Student: Which surface of the target does this antibody cover?

Tutor: It covers a cysteine-rich patch of loops and the adjoining strands and helix of a type II toxin-antitoxin system MqsA family antitoxin from Candidatus Accumulibacter. The structures and binding effects we discuss are computed predictions, not experimental findings.

Student: The target sequence is: MKCPICRHGETRPGAVTVPLECGGMTIVFREVPALVCENCGEAFHDEAVTASLLKQAEQAAAAGVEIDVRRFAVAA

The starting antibody Fv, with its heavy and light variable domains, is: VH: EVQLVESGGGLVQPGGSLRLSCAASGFDFASSFIHWVRQAPGKGLEWVAYIKADRGVISYADSVKGRFTISADTSKNTAYLQMNSLRAEDTAVYYCARFIEPIGGLWVDSSGPGFAYWGQGTLVTVSS VL: DIQMTQSPSSLSASVGDRVTITCRASQSISNYLAWYQQKPGKAPKLLIYSTSILQSGVPSRFSGSRSGTDFTLTISSLQPEDFATYYCQQNGVLPDTFGQGTKVEIK

Structure prediction before any mutation:
Amino acid sequence: MKCPICRHGETRPGAVTVPLECGGMTIVFREVPALVCENCGEAFHDEAVTASLLKQAEQAAAAGVEIDVRRFAVAA
Amino acid sequence: EVQLVESGGGLVQPGGSLRLSCAASGFDFASSFIHWVRQAPGKGLEWVAYIKADRGVISYADSVKGRFTISADTSKNTAYLQMNSLRAEDTAVYYCARFIEPIGGLWVDSSGPGFAYWGQGTLVTVSS
Amino acid sequence: DIQMTQSPSSLSASVGDRVTITCRASQSISNYLAWYQQKPGKAPKLLIYSTSILQSGVPSRFSGSRSGTDFTLTISSLQPEDFATYYCQQNGVLPDTFGQGTKVEIK
């Protein structure tokens, strides 16, 4: 798709590292599936991936995690 | 806290030059788009240019191409707008602006941006 | 360039009124539309992005909707602090373009 941020590049399948902060916690997900703009490098995730990341971050914060690094795993 | 502070505005004659600065803090400057948007007195808003410093990605409005140059110094977290060959119609308040961070810092395929962060503006007056 | 035709250019309203402002895009812009509020001497303030998503800290009386290339900002019950100029912006296609503004004045 045409990149909605730079409005010049096309996005291509890729994987990116996603750092999230939630309630004073930091969690970093490695190798998250994304569409990555070939021009500006902005990354876009589908709603299912985004929902999974946010849910995992919320669960980690509720469990008292303060910092973590994970490889992204597709829910079975 | 995200902050954007413009400086460098002033009075200049037609054909003159001026450099605006946008000092940024509270976010990763090098990986973010910094935009310039201007507003002529009593008029609406006009997008001027953007830069993303880490990729060297730059774009300009047709009305300023060839006359304006956008640049960045990542060691100072500052974007610049070099304005040459100024015209009366360039008279405006110049804002630097940054898009909203999307949900949790993540862009989704279907979401669009919006300028959530603006500086206070700096006035450029081009008059003889 | 995509033209954004905003209407009305001005309106007068009373506190408590329902206010509707419309923008029409000259071609399809998908959901890539934002709404801003601007008061004299101030920078614009983002109200709504992606057509209908309310920016954090913006009161729920503001809402946005779309029908094709027609976009609407609604203020369900106008408050004294809402007297300002409102702009729509398309950000789907460069250059980003803005409507000419709607000034909302006290009746």
């Amino acid at each position: 798709m045409k990149c909605p941020i730079c409005r010049h590049g096309e996005t291509r399948p890729g994987a990116v590292t996603v750092p999230l902060e939630c309630g004073g916690m930091t969690i970093v997900f490695r190798e998250v599936p994304a569409l990555v703009c070939e021009n500006c490098g902005e990354a876009f995730h589908d709603e299912a991936v985004t929902a999974s990341l946010l849910k995992q971050a919320e669960q980690a914060a509720a469990a008292g995690v303060e910092i973590d690094v994970r490889r992204f795993a597709v829910a079975a | 806290e995200v902050q954007l502070v413009e400086s460098g505005g002033g009075l200049v004659q037609p054909g003159g030059s001026l450099r605006l600065s946008c000092a940024a803090s509270g976010f990763d400057f090098a990986s973010s788009f910094i935009h310039w948007v201007r507003q002529a007195p009593g008029k609406g808003l006009e997008w001027v240019a953007y830069i993303k410093a880490d990729r060297g990605v730059i774009s300009y409005a047709d009305s300023v191409k060839g006359r304006f140059t956008i640049s960045a110094d990542t060691s100072k977290n500052t974007a610049y707008l070099q304005m040459n060959s100024l015209r009366a119609e360039d008279t405006a308040v110049y804002y630097c602006a940054r898009f909203i961070e999307p949900i949790g810092g993540l862009w989704v395929d279907s979401s669009g941006p919006g300028f959530a962060y603006w500086g206070q503006g700096t006035l450029v007056t081009v008059s003889s | 360039d995509i033209q954004m035709t905003q209407s009305p250019s001005s309106l007068s309203a009373s506190v408590g009124d329902r206010v509707t402002i419309t923008c029409r895009a000259s071609q399809s812009i998908s959901n890539y539309l934002a709404w801003y509020q601007q008061k004299p001497g101030k920078a614009p303030k983002l109200l709504i992005y992606s057509t209908s998503i309310l920016q954090s800290g913006v009161p729920s009386r503001f809402s946005g909707s779309r029908s094709g290339t027609d976009f609407t900002l609604t203020i369900s019950s106008l408050q004294p602090e809402d007297f300002a100029t409102y702009y729509c912006q398309q950000n789907g296609v460069l250059p980003d373009t803005f409507g000419q503004g709607t000034k909302v004045e006290i009746k």

How do they fit together?

Tutor: I number each chain sequentially and call antibody residues heavy or light. Heavy F33 and CDR-H2 sit around target C6 and C40, CDR-H3 runs from target I5 toward H45, and the light chain meets target P4, R7 and H8. Each variant is made from the current lead and compared with it, beginning with this design.

Student: What does heavy G104E do?

Tutor: It is expected to leave affinity about the same. This CDR-H3 glycine only grazes target L20, and glutamate merely brushes L20 and E21, while heavy F33 loses its packing against target E42. The position seems peripheral enough to tolerate a charge without using it. The starting design remains the current lead.

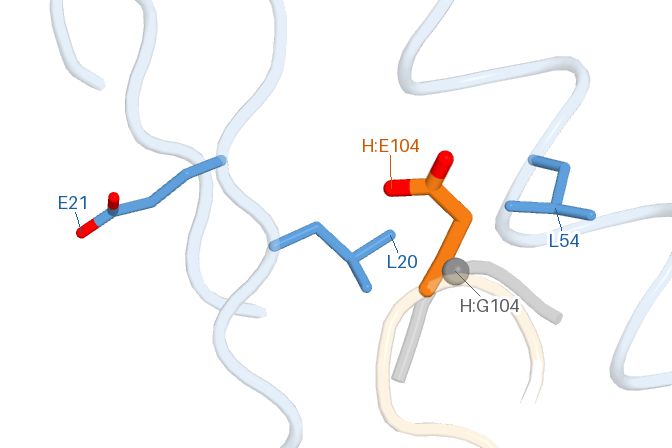
Heavy G104E near target L20, E21 and L54, with the old side chain in gray, the new one in orange and target residues in blue. The close-ups each come from a single predicted structure, whose polar contacts are dashed; a bond that most other predictions lack is treated as absent in the text.

Student: And heavy R55K + light D96H?

Tutor: That pair is expected to reduce affinity, so it is set aside. In CDR-H2, lysine rests against target C40 as arginine does. In CDR-L3, histidine gives up the aspartate's salt bridge to target R7 and finds no stable partner. Light Y32 and the light G92 backbone pick up contacts with R7, apparently without compensating. The missing negative charge is the likelier cause, though neither substitution is tested alone.

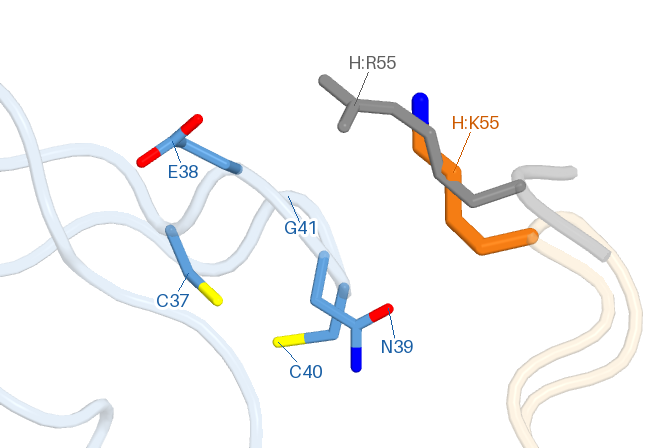
Heavy R55K beside target C37, E38, N39, C40 and G41.

Student: How about heavy F33Y + heavy H35R + light G92A?

Tutor: This variant is expected to reduce affinity greatly and is dropped. In the current lead, heavy F33 of CDR-H1 nestles against target I5, C6, C40 and E42, while heavy H35 and light G92 skim target R7. The variant cannot be placed reliably on the target, so there are no new contacts to interpret. An arginine near R7 might be repelled, or the added hydroxyl might crowd the cysteines, but both ideas are conjecture.

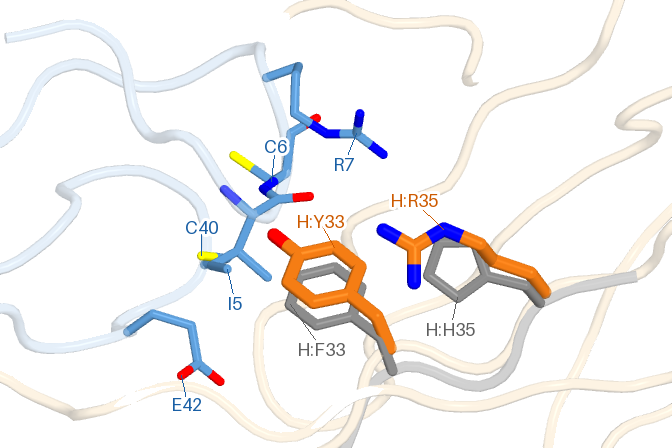
Heavy F33Y + heavy H35R, laid onto the current lead's pose, with target I5, C6, R7, C40 and E42.

Student: What happens with heavy K52Y + heavy G104A + light Y32F?

Tutor: Reduced affinity is expected, and the current lead stays. Tyrosine at heavy 52 still touches target C40 but lacks the lysine's hydrogen bond to its backbone. The alanine only brushes target L20 and L54, and the CDR-L1 phenylalanine keeps the contact with target P4. Heavy S59 and light L94 both let go of target H8. Lost hydrogen bonds plausibly contribute, but no single substitution can be blamed.

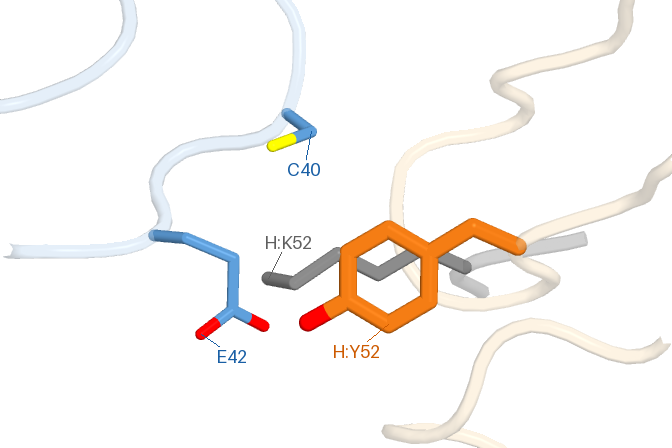
Heavy K52Y with target C40 and E42.

Student: What about heavy D109I?

Tutor: It is expected to enhance affinity. The aspartate in CDR-H3 holds target H45 only through a hydrogen bond between backbones. Isoleucine keeps that bond and also packs against target M1, L35, F44, H45 and D46. Methionine, leucine and phenylalanine offer a greasy surface, which probably suits a branched hydrocarbon better than a carboxylate that prefers water. This variant becomes the current lead.

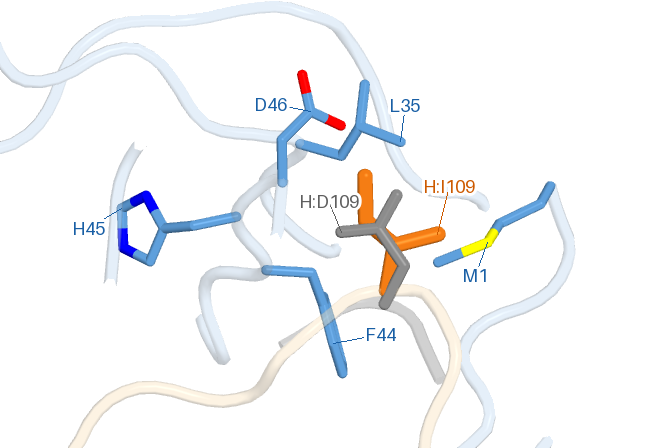
Heavy D109I among target M1, L35, F44, H45 and D46.

Student: How does heavy F33L + heavy I103V compare?

Tutor: These substitutions are expected to reduce affinity and are not kept. Leucine reaches target I5 but not C6, C40 or E42, which the ring also covers. Valine in CDR-H3 nearly loses the isoleucine's contact with target L54. Heavy L106 gains packing against target L20 and T50, while heavy W107 loses it against E42. Both side chains shrink, so poorer surface coverage is a reasonable explanation.

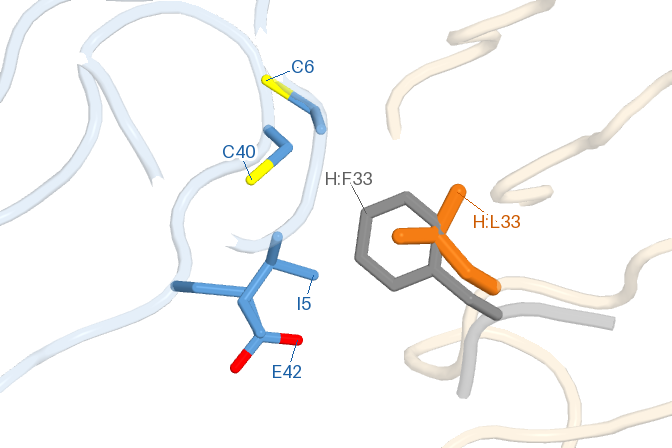
Heavy F33L with target I5, C6, C40 and E42.

Student: And heavy V57I + heavy P113V?

Tutor: Little change in affinity is expected, so the current lead stands. Isoleucine in CDR-H2 lies against target N39 and C40 just as valine does, while replacing the CDR-H3 proline loosens contact with target I5. Heavy L106 gains target L20 and T50, but heavy F33, K52 and F99 lose interactions with target E42, C40 and I5, respectively. The gains and losses may offset each other.

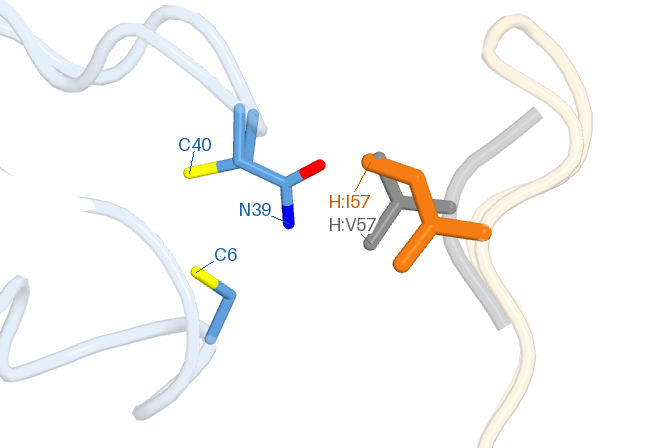
Heavy V57I beside target C6, N39 and C40.

Student: What does light G92D do?

Tutor: Predicted affinity is essentially unchanged. The CDR-L3 glycine hardly reaches target R7, whereas aspartate forms a salt bridge and a backbone hydrogen bond with target K2. An exposed charge pair may only just repay the cost of shedding water. The current lead is retained.

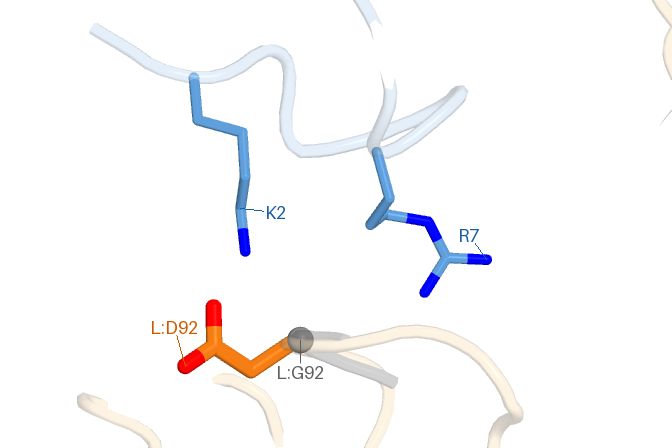
Light G92D with target K2 and R7.

Student: And heavy I100H + heavy I103P + light G92D?

Tutor: Together they are expected to enhance affinity, and all three enter the current lead. Light D92 again pairs with target K2. Neither residue at heavy 100 has a lasting target contact, and proline at heavy 103 retreats from target L54. Heavy L106 now packs against target T50 and L54, although heavy F33 and W107 lose packing against E42. Since the aspartate alone is neutral, the heavy substitutions seem to matter, perhaps by reshaping CDR-H3, but their shares cannot be separated.

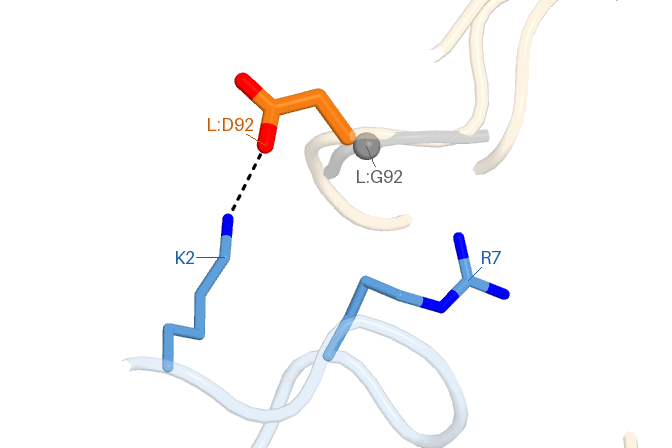
Light G92D in the combined variant, near target K2 and R7.

Student: What about heavy P103L + heavy P113V?

Tutor: This is expected to reduce affinity, so both prolines stay. Leucine restores packing against target L54, while valine keeps only a glancing contact with target I5. Removing two prolines may make CDR-H3 too flexible. Heavy P113V also appears in an earlier neutral variant, so it cannot simply take the blame.

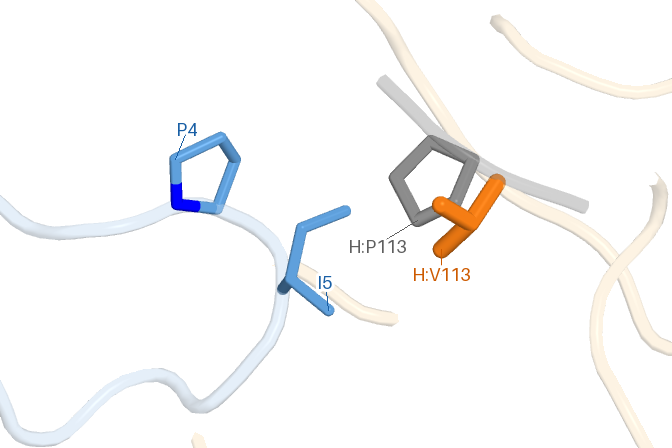
Heavy P113V beside target P4 and I5.

Student: How does light D92E fare?

Tutor: Affinity is expected to stay about level. The longer glutamate loses the salt bridge and backbone hydrogen bond to target K2 and only skims K2 and R7. That again suggests the K2 pairing adds little. The current lead keeps aspartate.

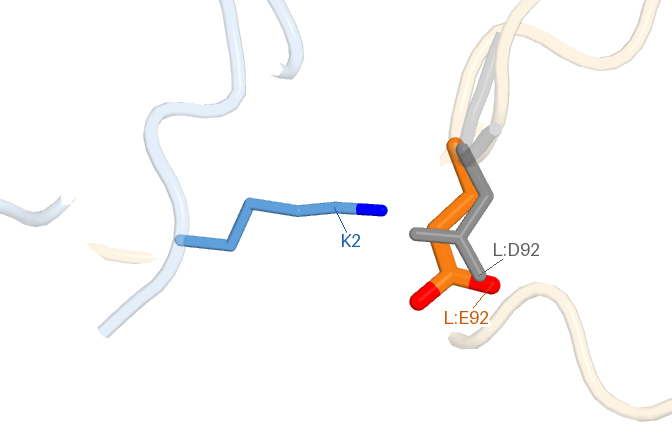
Light D92E with target K2.

Student: What comes of heavy R55G + heavy S110G?

Tutor: Enhanced affinity is expected, making this the current lead. Heavy R55, which by now bonds to the target N39 backbone and rests against C40, gives way to a glycine that does neither. Heavy 110 has no steady partner before or after. Heavy F33 regains target E42, and heavy K52 loses packing against C40. These contacts do not explain the gain; glycine may let the loops settle with less strain.

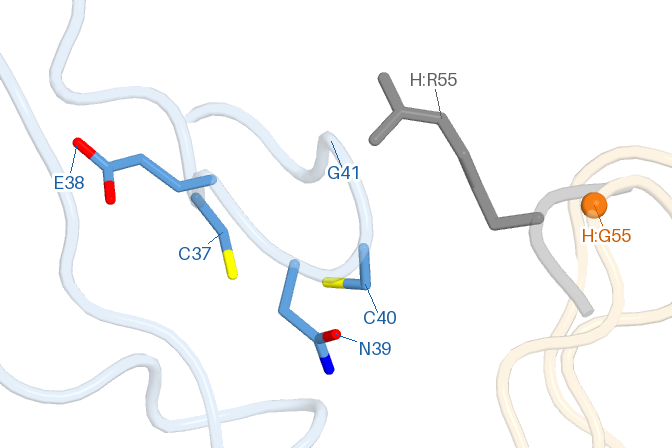
Heavy R55G near target C37, E38, N39, C40 and G41.

Student: And heavy Y50A + light L94V + light D96E?

Tutor: The combination is expected to reduce affinity and is discarded. Alanine removes the CDR-H2 tyrosine's packing against target C6 and its hydrogen bond to that backbone. Valine keeps target R7 but loses H8, while glutamate preserves the R7 salt bridge. Heavy F33, V57 and S59 also lose target E42, N39 and H8, respectively. Keeping the charge pair is apparently insufficient when the surrounding packing is stripped away.

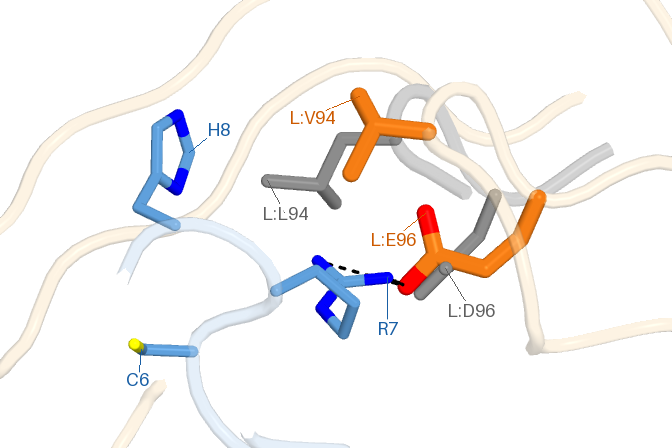
Light L94V + light D96E with target C6, R7 and H8.

Student: What about heavy S59G + heavy F99Y + heavy G104S?

Tutor: They are expected to reduce affinity, leaving the current lead in place. Glycine loses the serine's hydrogen bond to target H8. Tyrosine keeps target I5 and adds a hydrogen bond to R7, and heavy 104 still only grazes L20 and L54. Along the target helix, heavy L106 loses L53 and L54, and heavy V108 loses T50. The new bond seems not to cover these losses.

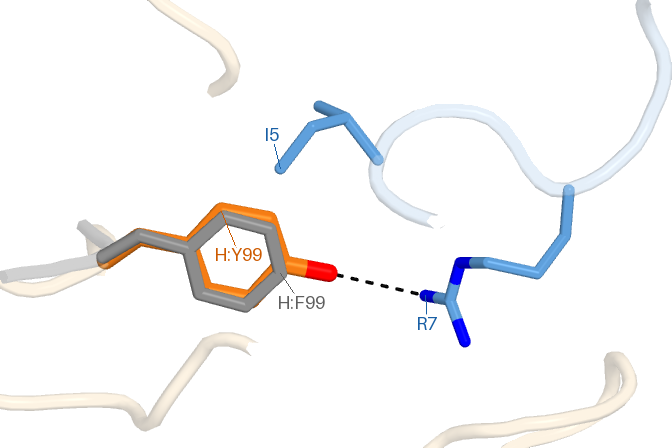
Heavy F99Y beside target I5 and R7.

Student: How does heavy P103T + heavy L106V turn out?

Tutor: A reduction in affinity is expected, so neither is adopted. Heavy L106 spans target V18, L20, H45, T50, L53 and L54, whereas the shorter valine sits against A43, F44 and H45. Threonine packs against target L54, heavy K52 gains a salt bridge to E42, and heavy W107 adds a backbone bond to A43. Vacating the hydrophobic patch between strand and helix probably outweighs these additions, though losing the proline may also count.

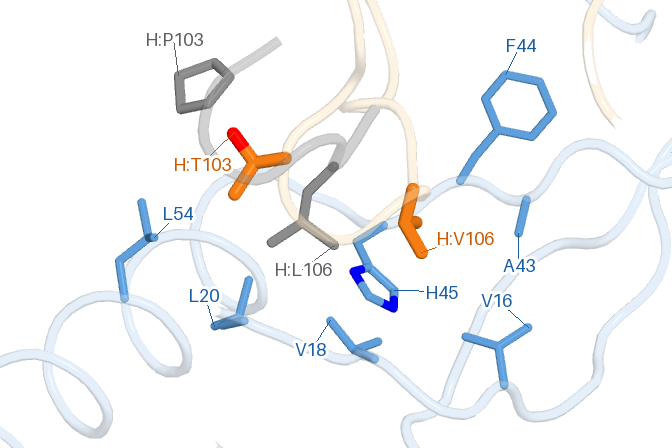
Heavy P103T + heavy L106V with target V16, V18, L20, A43, F44, H45 and L54.

Student: Which design is best overall?

Tutor: The one carrying heavy R55G + I100H + I103P + D109I + S110G and light G92D. It is expected to enhance affinity greatly over the start, and its interface is predicted with confidence.

Its sequence is: VH: EVQLVESGGGLVQPGGSLRLSCAASGFDFASSFIHWVRQAPGKGLEWVAYIKADGGVISYADSVKGRFTISADTSKNTAYLQMNSLRAEDTAVYYCARFHEPPGGLWVIGSGPGFAYWGQGTLVTVSS VL: DIQMTQSPSSLSASVGDRVTITCRASQSISNYLAWYQQKPGKAPKLLIYSTSILQSGVPSRFSGSRSGTDFTLTISSLQPEDFATYYCQQNDVLPDTFGQGTKVEIK

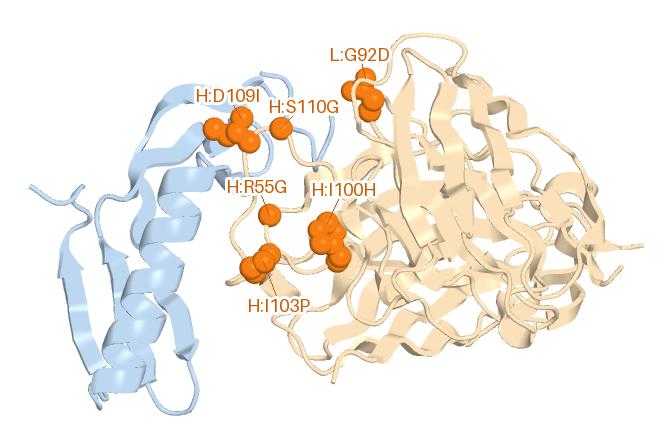
The whole final complex, with the target in pale blue, the antibody in pale orange and side chains that differ from the start as orange spheres.

Student: So what does this target want from a binder?

Tutor: The predictions favor a hydrophobic CDR-H3 anchored to the target H45 backbone through heavy W107 and I109. The clearest single lesson is isoleucine over aspartate at heavy 109, facing target M1, L35 and F44. Combined variants also support leucine at heavy 106 reaching the helix, aromatic heavy F33 and Y50 around target C6, hydrogen bonds from heavy K52 and S59 to target C40 and H8, and light L94 beside an acidic light 96 at target R7. Heavy H100, P103, G55 and G110 are favored only as parts of combinations, possibly through loop shape.

The predictions argue against shrinking the main packing residues, removing the acid that pairs with target R7 and, more tentatively, placing a positive charge beside it. An extra polar contact at the rim, such as the one to target K2, is expected to offer little by itself.